User: The target is an EF-Tu/IF-2/RF-3 family GTPase from Pseudomonadota.

Target sequence: RPSSDDAPFAALAFKLATDLFVGNLTFIRVYSGVLKSGDAVYNPVKGKKERVGRIVQMHANKRDDIKEVRAGDIAACIGL

Starting minibinder: RLERYRAGIDVFFAAAREANYERLSREYRPEYRALARRMERIAARGDLDAAEREREFQRIIEEGMRLLRRMRRRQ

Backbone model:
């Protein structure tokens, strides 16, 4: 089994865009573990739990909804 | 279409592990807030061209990833 997927989820998030139709897109770079759409995550900057809504993978000219994002990957979260 | 960028830095951990990170998170929160302020300042500067702004953003993001790695090593 992949050892990076066994590690607890951790990611750096940075807000880079506000989309007219879907709202805030928060880009994350996953350090370890797996994030699934609908997961609860702890946000230590705010000191509280947040829930991840839709996760999208960004392409040059479109967005694809994805169910999960893994260590080493970049994706955008909607609604954070 | 995208309307504008909002600069900011946040960190997310697995919710089941929040107790493991609570003390370390409090310790590192000022550093993450400082990175967020730097990113906001870079975004607001009108004297940077697009390539220079992107390079500065990438430096800040890499610093954030190094801080996250440090936090993981200390848990």
């Amino acid at each position: 089994r992949p050892s990076s997927d066994d590690a607890p989820f951790a990611a750096l998030a940075f807000k880079l865009a506000t989309d007219l139709f879907v709202g805030n897109l928060t880009f994350i770079r996953v350090y370890s573990g797996v994030l699934k759409s609908g997961d609860a995550v702890y946000n230590p900057v705010k000191g509280k739990k947040e829930r991840v809504g839709r996760i999208v993978q960004m392409h040059a000219n479109k967005r694809d909804d994805i169910k999960e994002v893994r260590a080493g990957d970049i994706a955008a979260c909607i609604g954070l | 279409r995208l309307e504008r960028y909002r600069a900011g830095i946040d960190v997310f951990f697995a919710a089941a592990r929040e107790a493991n990170y609570e003390r370390l998170s409090r310790e590192y929160r000022p550093e993450y807030r400082a990175l967020a302020r730097r990113m906001e300042r870079i975004a607001a500067r009108g004297d940077l061209d697009a390539a220079e702004r992107e390079r500065e953003f990438q430096r800040i993001i890499e610093e954030g990833m190094r801080l996250l790695r440090r936090m993981r090593r200390r848990q």

Model: The structures and outcomes here are all computed by a model, so they are plausible but untested.

User: What happens with aspartate in place of the binder's Glu3, leucine in place of Asp10 and glutamine in place of Phe12?

Model: Glu3 grazes target Thr18, and strand residue Asp10 pairs backbones with target Ala13. Loop residue Phe12 pairs with target Ala11 and rests against Ala13, Val41, Asn43 and Leu80. The candidate comes out far behind in the prediction, with no reliable placement. Losing the ring from that largely nonpolar patch may contribute.

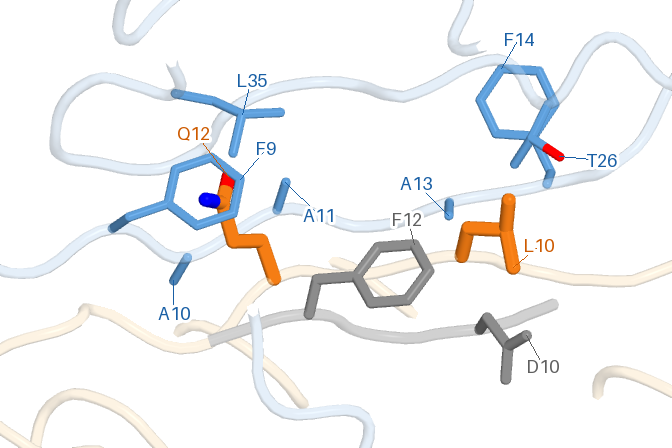
Gln12 and Leu10 overlaid on the starting pose near target Ala11 and Ala13, with old side chains gray, new ones orange and target residues blue. Here and below, any dashes link polar atoms that lie close in one sampled model; the discussion ignores those that don't recur across predictions.

User: And leucine in place of Asp10 alone?

Model: That swaps only the residue paired with target Ala13. Predicted affinity is lower, and the pose is uncertain. Leucine can make the same backbone bond, so this contact doesn't explain the drop.

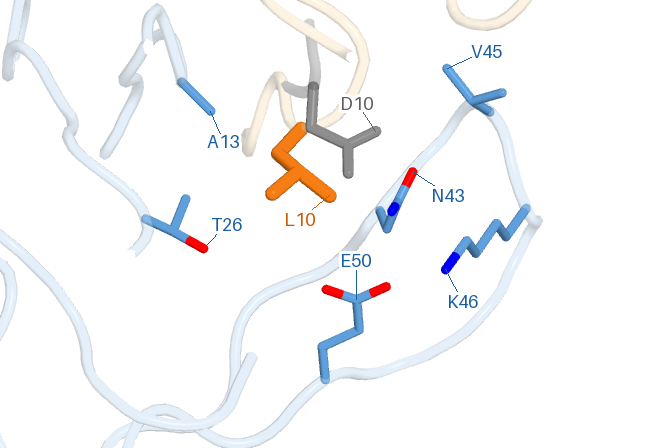
Leucine in place of Asp10, near target Ala13, Asn43 and Lys46.

User: What about methionine in place of Ala7?

Model: Ala7, in the loop between the binder's strands, has no lasting target contact. This candidate is expected to be a much stronger binder and becomes the template. Met7 lies against target Phe14 and Lys15, and binder Gly8 gains a backbone bond to Phe14. The longer, flexible side chain probably covers nonpolar surface that alanine cannot reach.

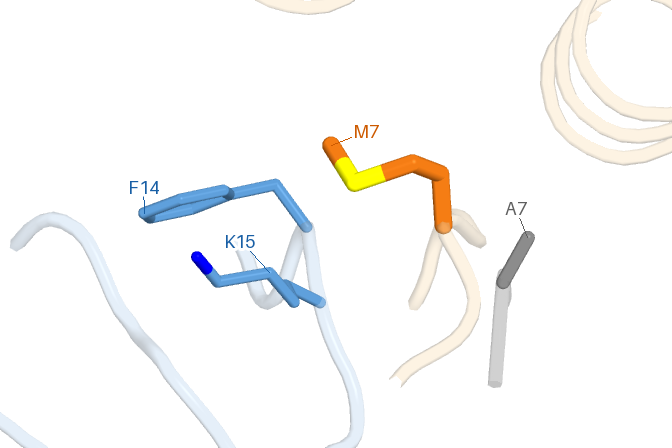
Methionine in place of Ala7, with target Phe14 and Lys15.

User: Glutamine in place of Phe12, histidine in place of Arg17 and alanine in place of Ser25?

Model: Phe12 occupies the patch around target Val41. In the first helix, Arg17 has no stable contact and Ser25 touches target Pro44. Predicted affinity is much lower, with no dependable pose. Phe12 is again a suspect, though the swaps aren't separated.

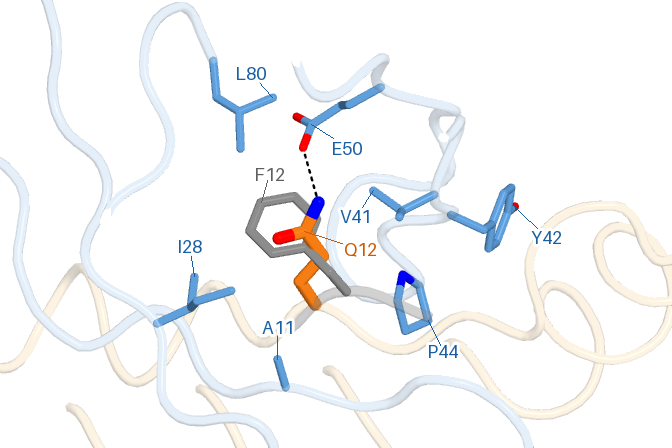
Glutamine in place of Phe12, near target Ala11, Val41 and Leu80.

User: How does glutamate in place of Phe13 fare?

Model: This loop residue contacts target Ala10 and Pro44 and pairs backbones with Tyr42. The prediction puts the candidate far behind and finds no clear pose. In this strand alignment, a charge probably suits that nonpolar surface poorly.

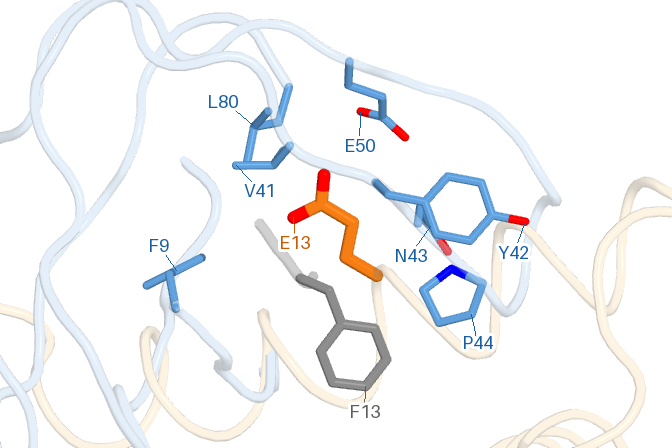
Glu13 overlaid on the template's pose, near target Tyr42 and Pro44.

User: Methionine in place of Leu2, asparagine in place of Ile61 and serine in place of Met65?

Model: Leu2 has no persistent contact. From the second helix, Ile61 covers target Leu12 and Phe14, while Met65 covers Leu12, Arg29 and Tyr31. A much weaker binder is expected, with its placement unresolved. Small polar residues may leave that hydrophobic face uncovered.

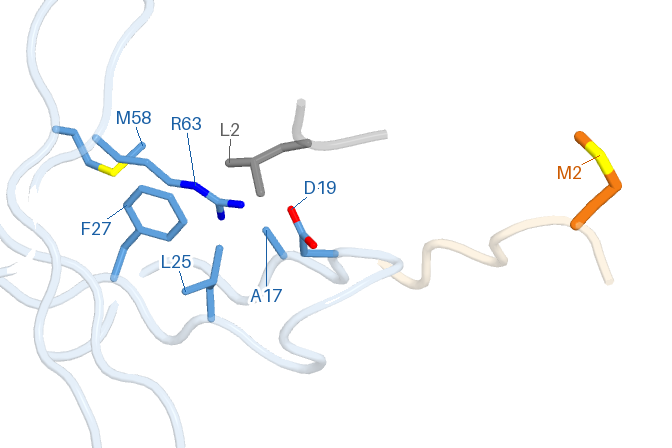
Met2 overlaid on the template's pose, near target Ala17 and Leu25.

User: Glutamate in place of Arg29?

Model: From the first helix, binder Arg29 hydrogen-bonds to the backbone of target Pro44 and Val45. Predicted affinity falls sharply, and no convincing pose emerges. Glutamate cannot donate hydrogen bonds to backbone carbonyls, which likely matters here.

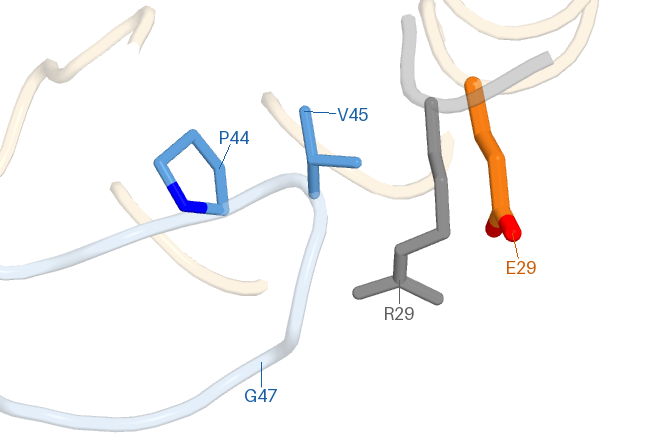
Glu29 overlaid on the template's pose, near target Pro44 and Val45.

User: What does proline in place of Phe13 do?

Model: Phe13 supplies packing on target Ala10 and Pro44 and a backbone bond to Tyr42. This comes out far behind in the prediction, without a settled pose. Proline lacks both the aromatic ring and a backbone NH, so it may disrupt packing and pairing together.

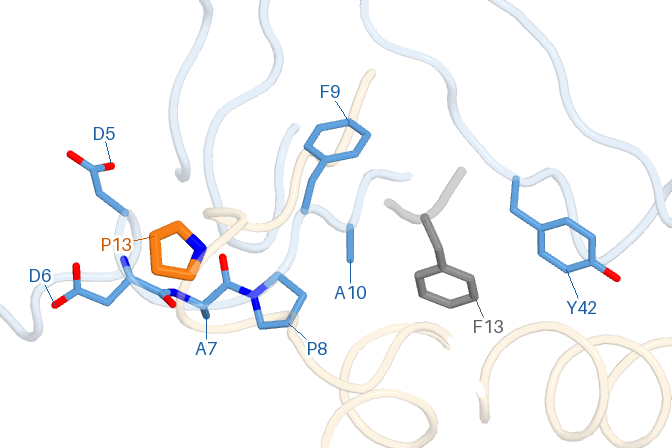
Pro13 overlaid on the template's pose, near target Ala10 and Tyr42.

User: Glutamine in place of Glu3, glutamate in place of Asp10 and isoleucine in place of Arg33?

Model: Glu3 brushes target Thr18. In this template, Asp10 pairs with target Ala13, hydrogen-bonds to Asn43 and forms a salt bridge with Lys46. Arg33, in the first helix, bonds to target Val45's backbone. Predicted affinity is far lower. None of the new residues holds a contact, and binder Met7 leaves target Phe14. The lost polar bonds may have steadied this pose.

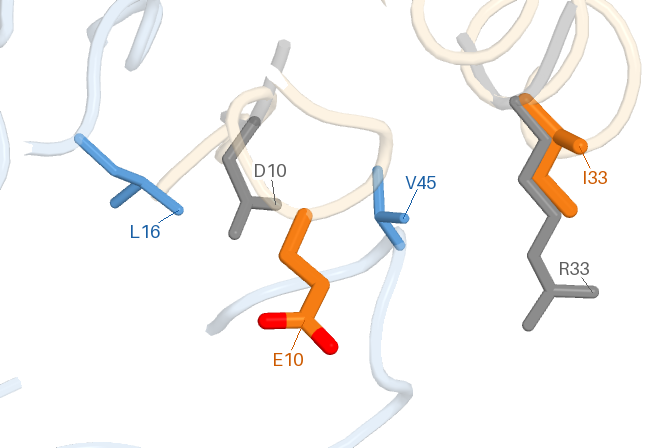
Glu10 and Ile33 near target Leu16 and Val45, with the template overlaid on the candidate's pose.

User: Arginine in place of Ile61, methionine in place of Arg69 and lysine in place of Arg72?

Model: All sit in the second helix. Ile61 covers target Leu12 and Phe14, both arginines lean on target Tyr31, and Arg72 also bonds to Ser32 and Pro8's backbone. The candidate is expected to bind much more weakly and has no reliable pose. Burying a charge at 61 or weakening Arg72's bonds could be responsible.

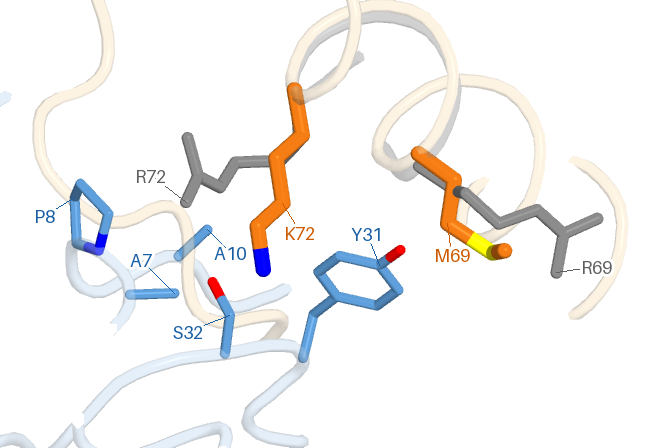
Lys72 and Met69 overlaid on the template's pose, near target Pro8, Tyr31 and Ser32.

User: Leucine in place of Asp10, glutamine in place of Phe12 and glutamate in place of Phe13?

Model: Asp10 engages target Ala13, Asn43 and Lys46, Phe12 fills the Val41 patch, and Phe13 meets Ala10, Tyr42 and Pro44. The combination comes out far ahead in the prediction and becomes the template, keeping Met7.

The binder's strands slide by two residues. Leu10 inherits Phe12's backbone bond to target Ala11 and its packing on Val41 and Asn43, while Val11 assumes Phe13's pairing with target Tyr42. Gln12 pairs with target Phe9 and hydrogen-bonds to Asp39 and Ala40's backbone. Glu13 only skims target Pro8.

Each swap appeared in a losing candidate earlier. Together they plausibly succeed because the shifted alignment keeps nonpolar side chains on the patch and moves polar ones to its rim.

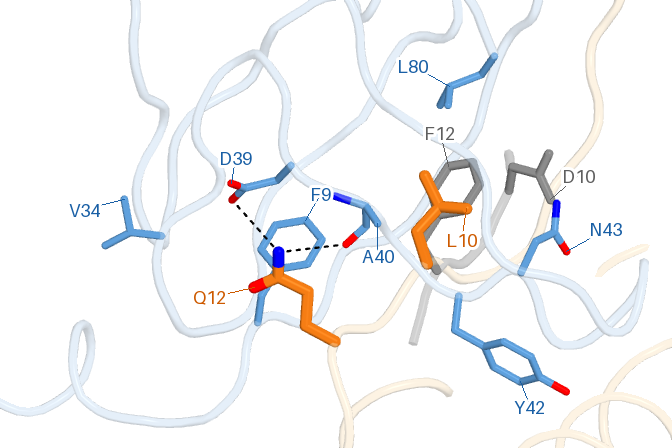
Gln12 and Leu10 near target Phe9, Asp39 and Asn43, with the previous template overlaid on the candidate's pose.

User: Arginine in place of Leu2, phenylalanine in place of Glu3 and leucine in place of Glu62?

Model: Leu2 now pairs backbones with target Thr18, Glu3 forms a salt bridge with target Lys15, and Glu62, in the second helix, grazes target Arg29. Predicted affinity is much lower and the pose uncertain. Removing acids near those basic residues may be the cost.

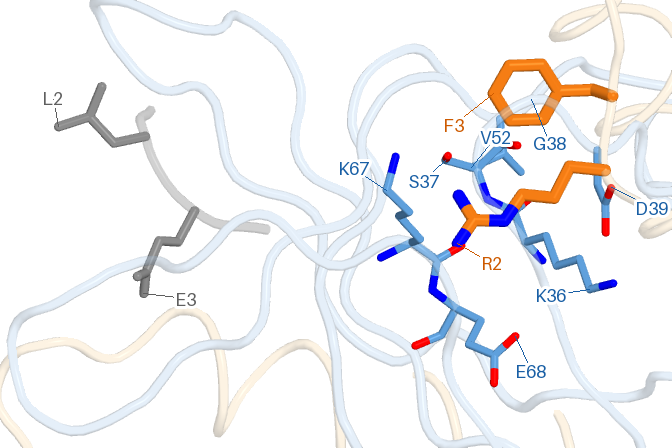
Arg2 and Phe3 overlaid on the template's pose, with target Lys36, Asp39 and Lys67.

User: Lysine in place of Met65?

Model: Met65 lies across target Leu12, Arg29 and Tyr31. The model expects a far weaker binder and cannot place it with confidence. Lysine probably brings an unwelcome charge onto nonpolar surface, beside the target's positive Arg29.

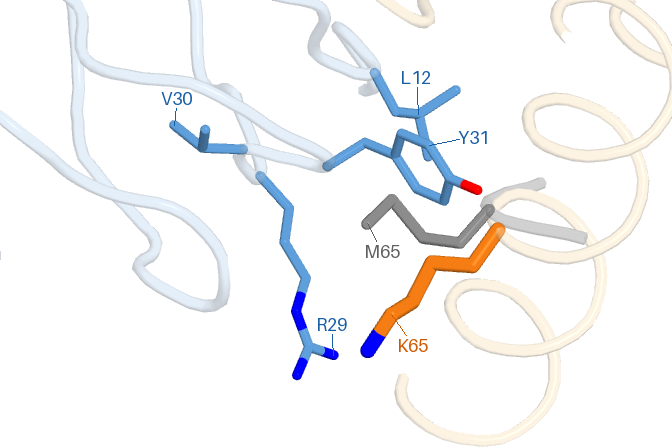
Lys65 overlaid on the template's pose, near target Leu12, Arg29 and Tyr31.

User: Serine in place of Arg69?

Model: Arg69 rests against target Tyr31. Predicted affinity is essentially unchanged, so the template keeps arginine. Ser69 still touches Tyr31 and hydrogen-bonds to it, suggesting that neither length nor charge is essential here.

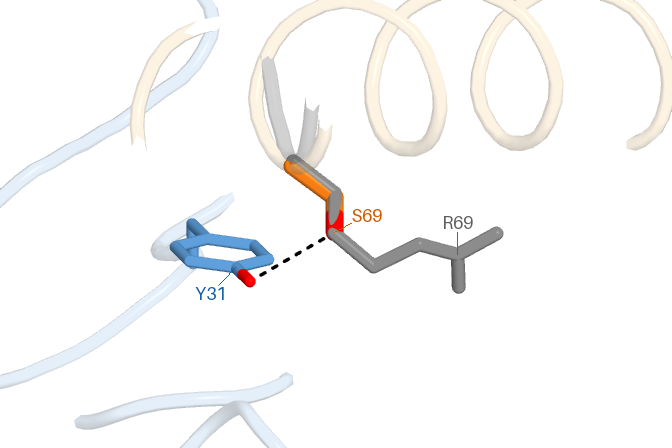
Serine in place of Arg69, beside target Tyr31.

User: Tyrosine in place of Val11, tryptophan in place of Ile61 and asparagine in place of Leu68?

Model: Val11 sits against target Ala10 and Tyr42, and Ile61 now meets target Phe14 and Arg29. Leu68, on the same helix as Ile61, covers target Ala10, Ala11 and Tyr31. The candidate lands far behind in the prediction, with no clear pose. The large rings may crowd the interface, or asparagine may suit Leu68's nonpolar site poorly.

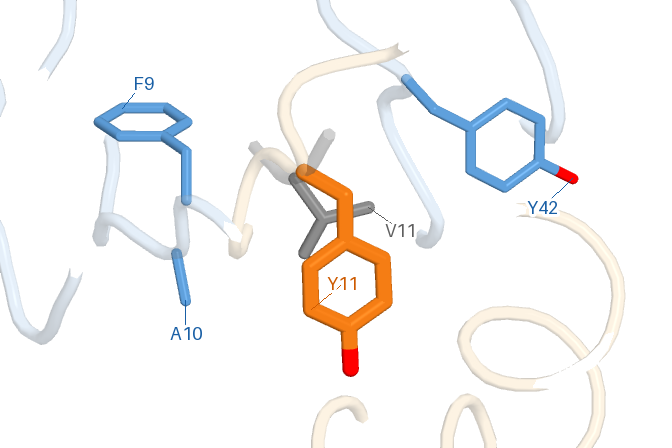
Tyrosine in place of Val11, near target Phe9, Ala10 and Tyr42.

User: Alanine in place of Glu3, glutamine in place of Leu10 and lysine in place of Glu18?

Model: Glu3 bridges to target Lys15, Leu10 fills the Val41 patch, and Glu18, in the first helix, touches target Tyr42. Much weaker binding is predicted, without a dependable pose. The lost salt bridge or a polar residue on the patch could account for it.

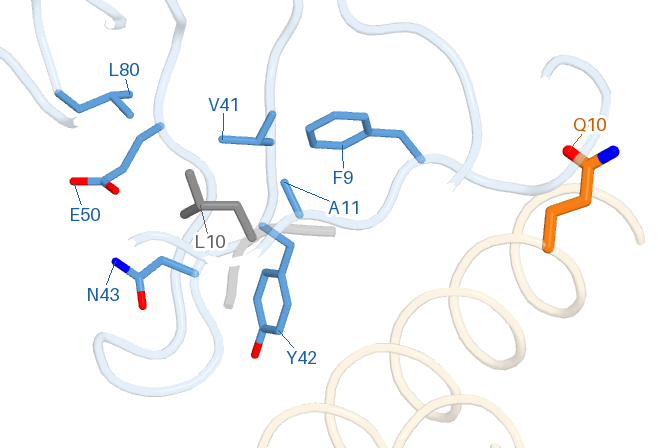
Gln10 overlaid on the template's pose, near target Ala11, Val41 and Asn43.

User: Aspartate in place of Arg4, phenylalanine in place of Leu10 and lysine in place of Ile61?

Model: Arg4 pairs backbones with target Leu16, Leu10 contacts target Val41 and Asn43, and Ile61 meets target Phe14 and Arg29. Predicted affinity is far lower, with the placement unresolved. Lysine beside the target's Arg29 is a plausible cause, though it isn't isolated.

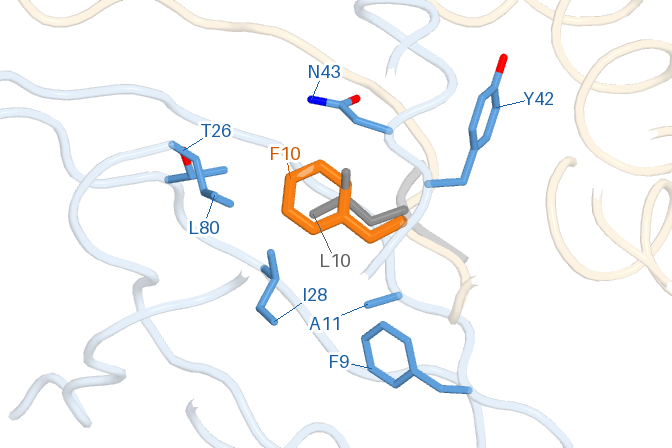
Phenylalanine in place of Leu10, near target Ala11, Asn43 and Leu80.

User: Which design is best overall?

Model: The template carrying Met7, Leu10, Gln12 and Glu13 is expected to be a much stronger binder than the start, and its interface is modelled with confidence.

Final sequence: RLERYRMGILVQEAAAREANYERLSREYRPEYRALARRMERIAARGDLDAAEREREFQRIIEEGMRLLRRMRRRQ

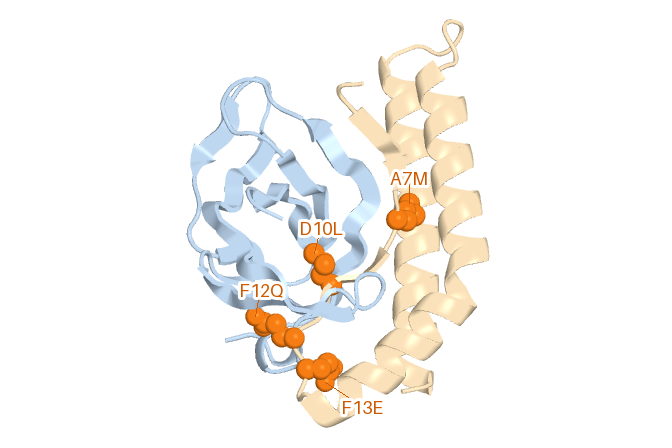
The final complex, with the target pale blue, the binder pale orange and changed side chains as orange spheres.

User: What does this target want from a binder?

Model: The predictions favor a binder that pairs backbones along target Phe9 to Thr18 and with Tyr42. They favor methionine at binder position 7 against target Phe14, and nonpolar Leu10 and Val11 against target Val41 and Tyr42. Polar Gln12 suits the rim by target Asp39, and acidic Glu3 complements target Lys15.

On the second helix, they favor hydrophobic Ile61, Met65 and Leu68 over the face around target Leu12, Phe14 and Tyr31, with Arg72 bonding at its edge. Position 69 tolerates serine. Evidence for positions 3, 11, 61, 68 and 72 comes only from contacts and combined swaps.

They disfavor reversing the charge of binder Arg29, tested only in the earlier pose, and putting charged or polar side chains on the hydrophobic patches. Positions 10, 12 and 13 are best chosen together, since what each needs appears to depend on how the strands align.